# Nanobody designs against a HicB family antitoxin

The starting design was a nanobody (VHH) modelled against the strands and adjoining helix of the HicB family antitoxin from Chromatium okenii. All structures and binding outcomes here were predicted by computation rather than measured.

Target sequence: MNTMIYRGYTAHVEYDERDQILFGRVLGIKAIIGFHGETVAELRQDFENAIDFMIEDCHKNGKNPEQPVDGKIMLDVPPEVHGAVLVAVQTAGTSLNQWAAKEPLIYLMFSTLPF

Starting nanobody, numbered sequentially along its chain: QVQLVESGGGLVQAGGSLRLSCAVSGRIPRISPMGWFRQAPGKEREFVATIRGIEGITLYADSVKGRFTISRDTAKNMVFLQMNSLKIEDTALYYCAVGLGGYYSGSLSPERYDYWGQGTQVTVSS

Structure prediction before any mutation:
Amino acid sequence: MNTMIYRGYTAHVEYDERDQILFGRVLGIKAIIGFHGETVAELRQDFENAIDFMIEDCHKNGKNPEQPVDGKIMLDVPPEVHGAVLVAVQTAGTSLNQWAAKEPLIYLMFSTLPF
Amino acid sequence: QVQLVESGGGLVQAGGSLRLSCAVSGRIPRISPMGWFRQAPGKEREFVATIRGIEGITLYADSVKGRFTISRDTAKNMVFLQMNSLKIEDTALYYCAVGLGGYYSGSLSPERYDYWGQGTQVTVSS
Repeated sequence: MNTMIYRGYTAHVEYDERDQILFGRVLGIKAIIGFHGETVAELRQDFENAIDFMIEDCHKNGKNPEQPVDGKIMLDVPPEVHGAVLVAVQTAGTSLNQWAAKEPLIYLMFSTLPF
Repeated sequence: QVQLVESGGGLVQAGGSLRLSCAVSGRIPRISPMGWFRQAPGKEREFVATIRGIEGITLYADSVKGRFTISRDTAKNMVFLQMNSLKIEDTALYYCAVGLGGYYSGSLSPERYDYWGQGTQVTVSS
């Protein structure tokens, strides 16, 4: 995965051929935090500055910054869905966590790009 | 290195319309945020609208939602503000701005914008 992490925030990074720059978006929060740079060093600096700015801006306005995701999800599903998922996991020869992470990640990569 | 030139301001009656234009010289990535701010005499500069990201995501101040529309032409490095149903309270010097660094969609602050134009005056009369 093409990711960067700073202060617990994870971002996805890509190359944009049209502008010939690297760019990124923070994942797992409602707000949109974007950053870019022409080198890896510039990209990382802009990422860290954008996170620091978001935290400072929230503080100035009496808001709590959105917290980074911790990778844990609690789901309540109908029993028939639960059973189907367990069968799918067993058939794939993998774990529930690995199966669940693989399928939603593939969907997100093709259905929605950086928030 | 980046210069911004606003145009399209003027005197207009309340209820009327104006279209502001901003020409941006120099190289800017499409991801860079572009926006409009305004300043009435004796007041602080306030956010009006921004368009950002490759997708062209827009955000508007509550006071202008439904009346103003921001748009851009990335091939020509231009940003526009269509202002409809103008009110006396919209009278201000309008500034175009561009940011070259990272952005946060929850902030209306001008401090993330690196380059500013000289402004174009919009005066709304009764």

In CDR3, Tyr103 and Ser105 formed backbone hydrogen bonds with target strand residues Gly34 and Ile32. Between them, Tyr104 lay against target Ala31, Ile33, Phe53, Met54, Asp57 and Cys58. CDR1 reached the target's acidic Asp16, Asp19 and Glu38 through Arg27 and Arg30, while binder Ile31 and Ile54 met target Phe23.

## 1. Gly102Met

The predicted effect of Gly102Met in CDR3 was positive. Glycine had offered a backbone hydrogen bond to target Asp46, whereas methionine rested against target Ala50 and Phe53. Covering this nonpolar helix surface probably outweighed the loss of that bond and of salt bridges from binder Arg27 and Glu55. The substitution was carried forward.

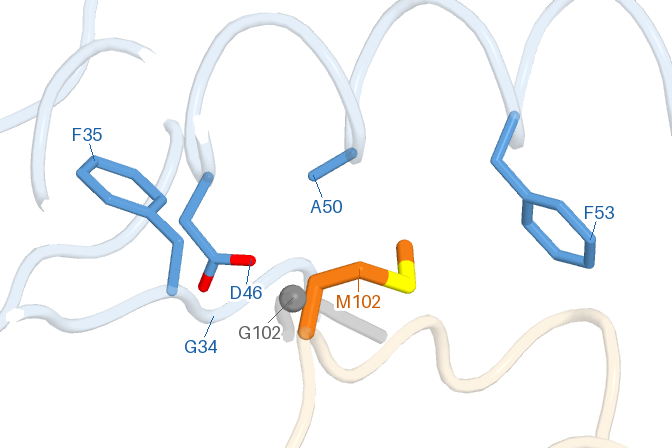
Gly102Met, with the old residue gray, the new one orange, and target Gly34, Phe35, Asp46, Ala50 and Phe53 blue. In every panel, a dashed line is a polar contact in that particular model; the discussion ignores those that don't recur across predictions.

## 2. Pro29Arg/Arg112Met

Pro29Arg/Arg112Met was expected to reduce affinity and was dropped. In CDR1, Arg29 exchanged proline's contact with target Asp19 for contact with Ile21 and a salt bridge to Glu38. In CDR3, Met112 touched target Phe53 as arginine had. These contacts did not explain the decline.

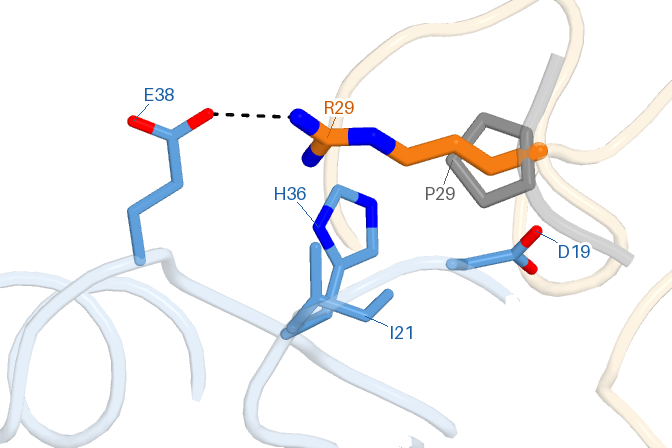
Pro29Arg beside target Asp19, Ile21, His36 and Glu38.

## 3. Tyr103Gln/Ser105Tyr

Tyr103Gln/Ser105Tyr was expected to be a much weaker binder than the best design so far. Both original residues had paired with the target strand and leaned on its Ile32, but the variant could not be placed reliably. Either new side chain may have unsettled that backbone pairing.

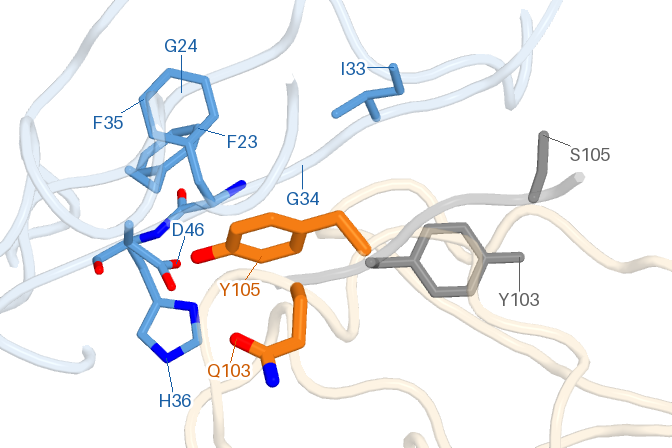
Tyr103Gln/Ser105Tyr laid onto the earlier design's pose, with target Phe23, Gly24, Ile33, Gly34, Phe35, His36 and Asp46.

## 4. Pro29Lys/Arg112Phe

For Pro29Lys/Arg112Phe, the predicted effect was strongly negative. Pro29 had touched target Asp19, and Arg112 target Phe53. No dependable complex emerged, so the new contacts were unknown and neither substitution could be singled out.

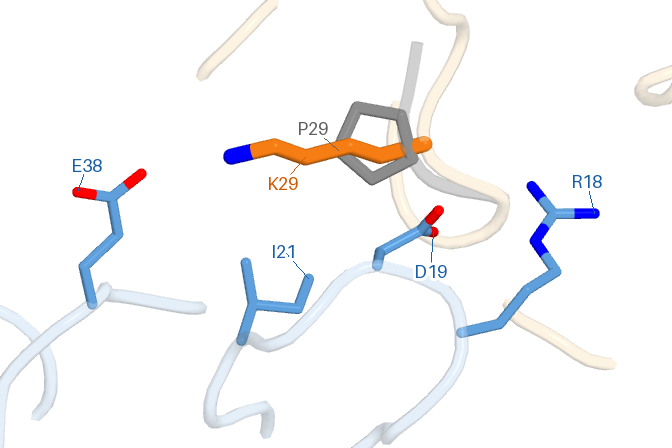
Pro29Lys near target Arg18, Asp19, Ile21 and Glu38.

## 5. Ser105Leu

Ser105Leu was expected to reduce affinity sharply. Serine had hydrogen-bonded to the backbone of target Ile32 through both its own backbone and its hydroxyl. With leucine, the binding arrangement became uncertain. The strand edge probably suited a small polar side chain, consistent with the result for bulky tyrosine in design 3.

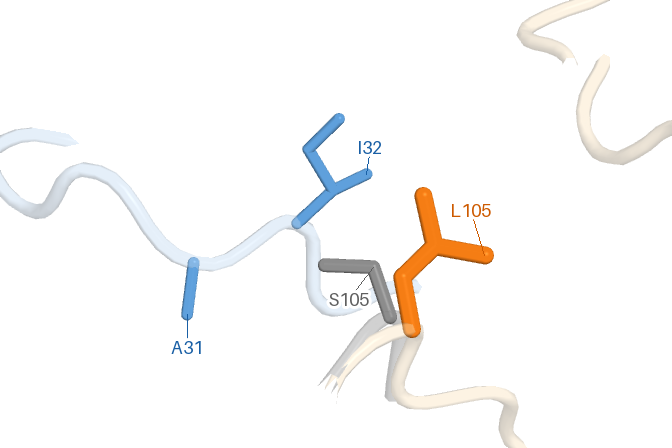
Ser105Leu with target Ala31 and Ile32.

## 6. Pro29Phe/Ser32Asn

Pro29Phe/Ser32Asn in CDR1 was expected to enhance affinity and became the best design so far. Phe29 kept proline's contact with target Asp19 and extended to Ile21 and His36. Asn32 grazed target His36, where serine had made no lasting contact, and binder Arg27 regained its salt bridge to target Glu38. The ring's broader coverage plausibly helped, although the substitutions were not tested separately.

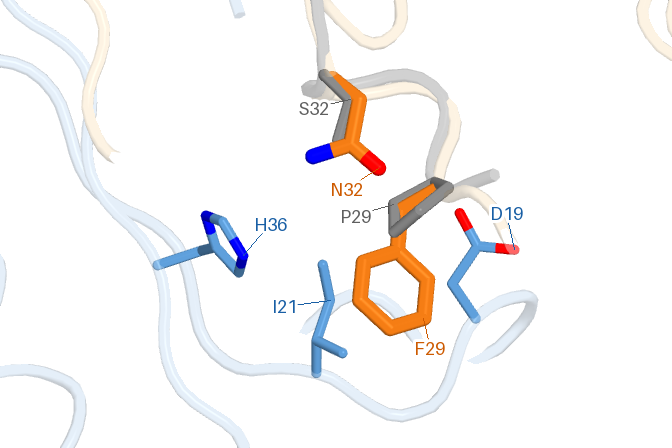
Pro29Phe/Ser32Asn beside target Asp19, Ile21 and His36.

## 7. Ile31Leu

With Ile31Leu in CDR1, the design was expected to be a weaker binder. Leucine retained isoleucine's contacts with target Phe23 and His36 but missed Ile21, and binder Phe29 lost touch with target His36. Moving the side-chain branch apparently disturbed the local fit despite similar size and hydrophobicity.

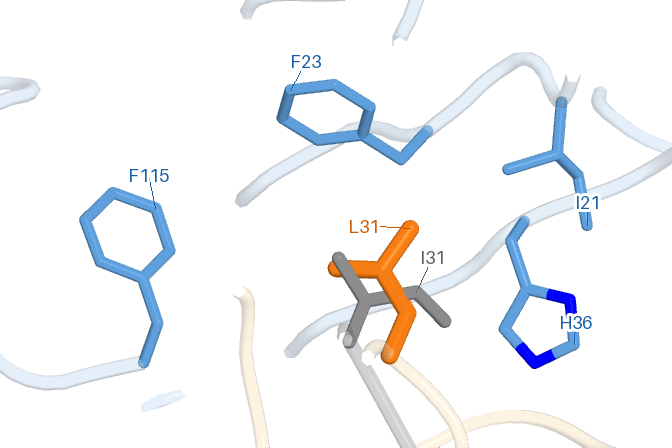
Ile31Leu among target Ile21, Phe23, His36 and Phe115.

## 8. Phe29Ser/Ile31Thr

Phe29Ser/Ile31Thr had a negative predicted effect. Ser29 reached only target Asp19, giving up Ile21 and His36. Thr31 stayed against target Phe23 and added a hydrogen bond to His36, but also lost Ile21. The new polar interaction seemingly could not make up for reduced hydrophobic coverage.

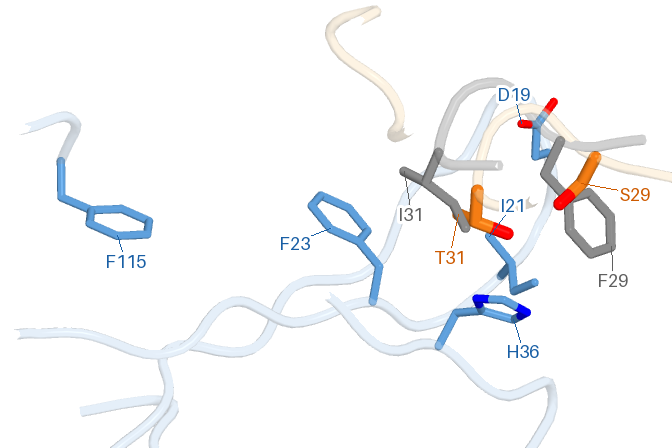
Phe29Ser/Ile31Thr with target Asp19, Ile21, Phe23, His36 and Phe115.

## 9. Ile54Thr

The predicted effect of Ile54Thr in CDR2 was about neutral. Threonine preserved the contact with target Phe23 while losing that with Asp16, suggesting that the latter contributed little. Isoleucine was retained.

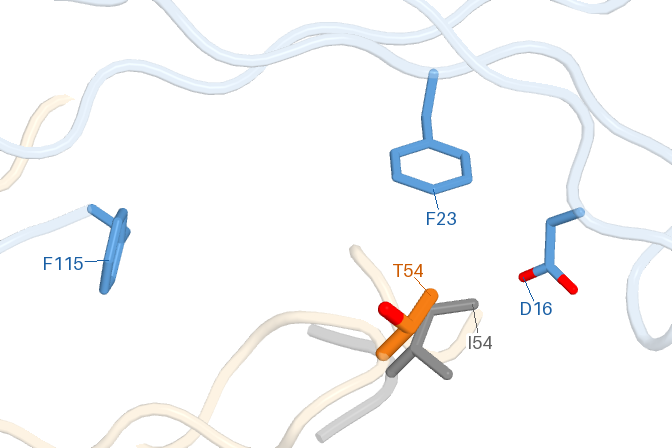
Ile54Thr near target Asp16, Phe23 and Phe115.

## 10. Gly56Glu

Gly56Glu in CDR2 was expected to leave affinity essentially unchanged and was not kept. Neither residue engaged the target consistently, which probably explained the tolerance for added charge. Elsewhere, binder Ile57 gained contact with target Ile32, and framework Thr74 lost a hydrogen bond to target Arg18.

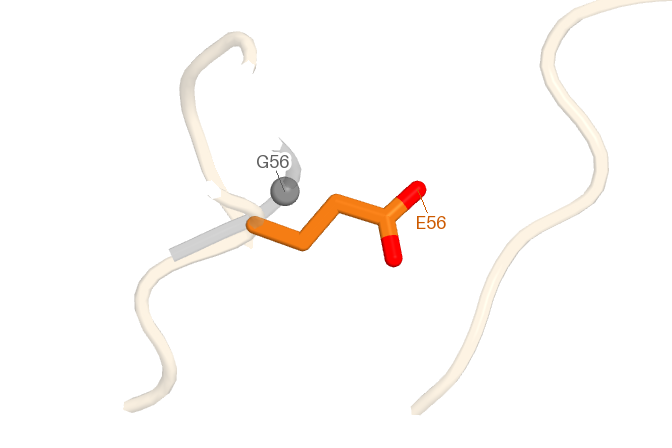
Gly56Glu, with no target residue close enough to draw.

## 11. Arg30Asn/Gly106Val

Arg30Asn/Gly106Val was expected to reduce affinity greatly. Arg30 had formed a salt bridge with target Asp16 and a backbone hydrogen bond with Asp19, despite lying against the target's like-charged Arg18. Gly106 in CDR3 had only brushed target Asp57. The variant gave no trustworthy placement; lost charge pairing and valine constraining CDR3 were both possible causes.

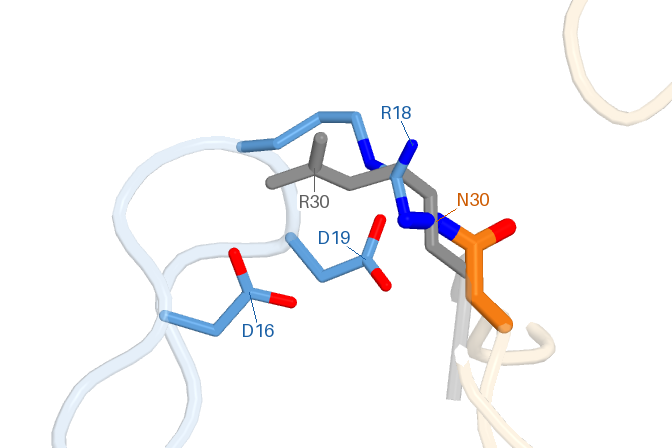
Arg30Asn beside target Asp16, Arg18 and Asp19.

## 12. Gly53Asp/Tyr104Arg

The Gly53Asp/Tyr104Arg design was expected to be a far weaker binder. Gly53 in CDR2 had lacked a steady partner, whereas Tyr104 had occupied the largely nonpolar patch between target Ile33, Phe53 and Met54. The new contacts could not be established. Arginine's charge may have suited that patch poorly, though Asp53 could also have contributed.

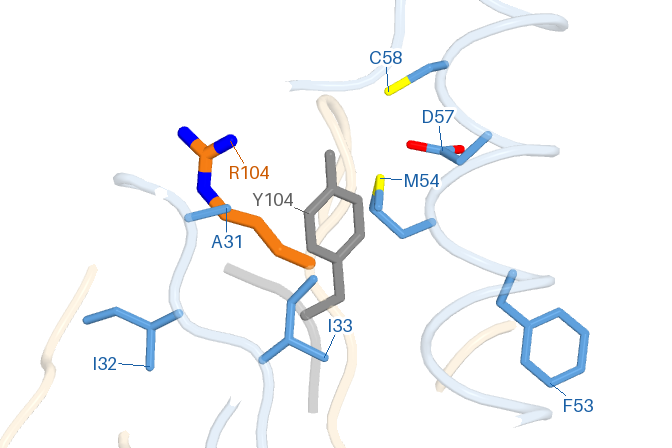
Tyr104Arg with target Ala31, Ile32, Ile33, Phe53, Met54, Asp57 and Cys58.

## 13. Phe29Trp/Ser107Phe

A large negative effect was predicted for Phe29Trp/Ser107Phe. Phe29 had covered target Asp19, Ile21 and His36, and Ser107 in CDR3 had sat against target Phe53. Either larger ring might have crowded its site, but the modelled complex was too uncertain to tell.

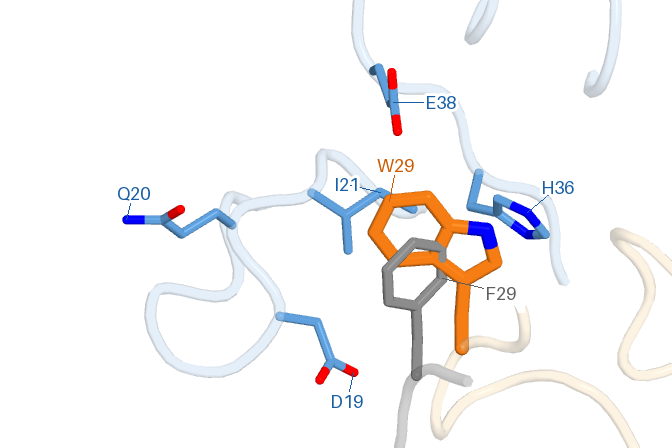
Phe29Trp near target Asp19, Gln20, Ile21, His36 and Glu38.

## 14. Ile31Met/Arg112Gln

Ile31Met/Arg112Gln was expected to be a stronger binder, and both substitutions were carried forward. Met31 kept isoleucine's contacts with target Ile21, Phe23 and His36, while Gln112 kept arginine's with target Phe53. The gains lay elsewhere: binder Phe29 reached target Glu38, Asn32 hydrogen-bonded to target His36, and the Met102 backbone bonded to target Asp46. Flexible methionine may have let CDR1 settle more closely, but its contribution could not be separated from glutamine's.

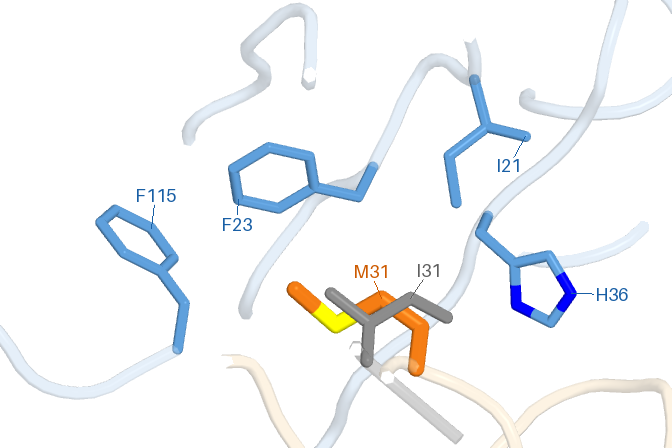
Ile31Met among target Ile21, Phe23, His36 and Phe115.

## 15. Tyr104Gly

Tyr104Gly was expected to reduce affinity severely relative to the best design so far. It removed the side chain that had spanned target Ala31, Ile33, Phe53, Met54 and Asp57, and no convincing binding mode remained. This suggested that tyrosine anchored CDR3, although glycine might also have loosened the loop.

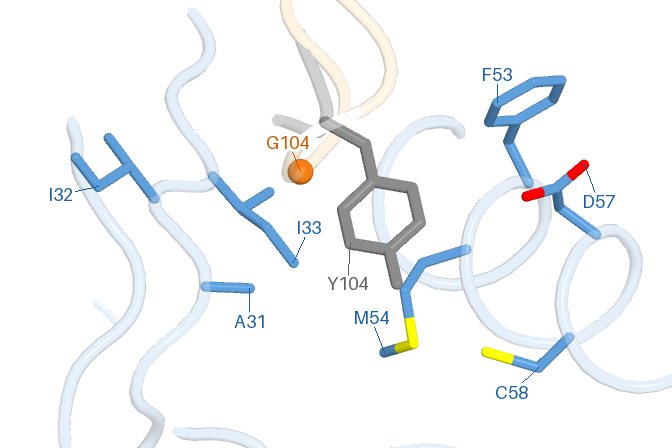
Tyr104Gly with target Ala31, Ile32, Ile33, Phe53, Met54, Asp57 and Cys58.

## 16. Tyr104Lys

The predicted effect of Tyr104Lys was strongly negative. Tyrosine had bridged the target's strand and helix, whereas the lysine variant had no reliable placement. Even with target Asp57 nearby, a flexible cation apparently could not replace a broad aromatic ring, in keeping with design 12.

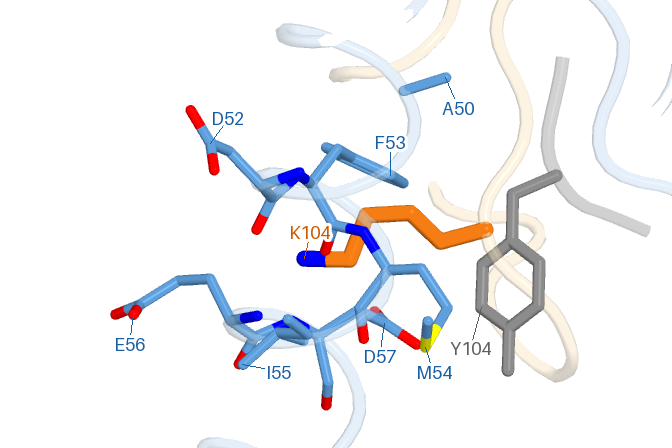
Tyr104Lys laid onto the earlier design's pose, with target Ala50, Asp52, Phe53, Met54, Ile55, Glu56 and Asp57.

## The resulting nanobody

Design 14 was the best overall, carrying Pro29Phe/Ile31Met/Ser32Asn/Gly102Met/Arg112Gln. It was expected to be a much stronger binder than the starting design, and its interface was modelled with confidence.

Final sequence: QVQLVESGGGLVQAGGSLRLSCAVSGRIFRMNPMGWFRQAPGKEREFVATIRGIEGITLYADSVKGRFTISRDTAKNMVFLQMNSLKIEDTALYYCAVGLGMYYSGSLSPEQYDYWGQGTQVTVSS

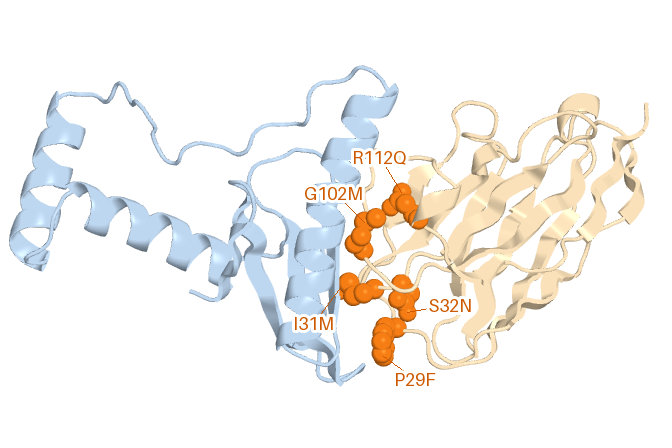
The whole final complex, with the target pale blue, the binder pale orange, and side chains differing from the start as orange spheres.

## What this target wants from a binder

In CDR3, the predictions favored aromatic Tyr104 between the target's strand and helix, hydrophobic Met102 over target Ala50 and Phe53, and strand pairing through Tyr103 and small, polar Ser105. In CDR1, they favored nonpolar coverage of target Ile21, Phe23 and His36, best achieved with Phe29 and Met31 alongside hydrogen-bonding Asn32. Binder Arg27 and Arg30 complemented the nearby acidic residues, while position 112 did not need a positive charge.

The predictions disfavored glycine or cations at binder position 104, bulk at 105, and CDR1 substitutions that gave up contact with target Ile21. Cations or tryptophan at binder position 29, loss of Arg30 or Tyr103, and larger residues at 106 or 107 also warranted caution, although each was tested only alongside another substitution.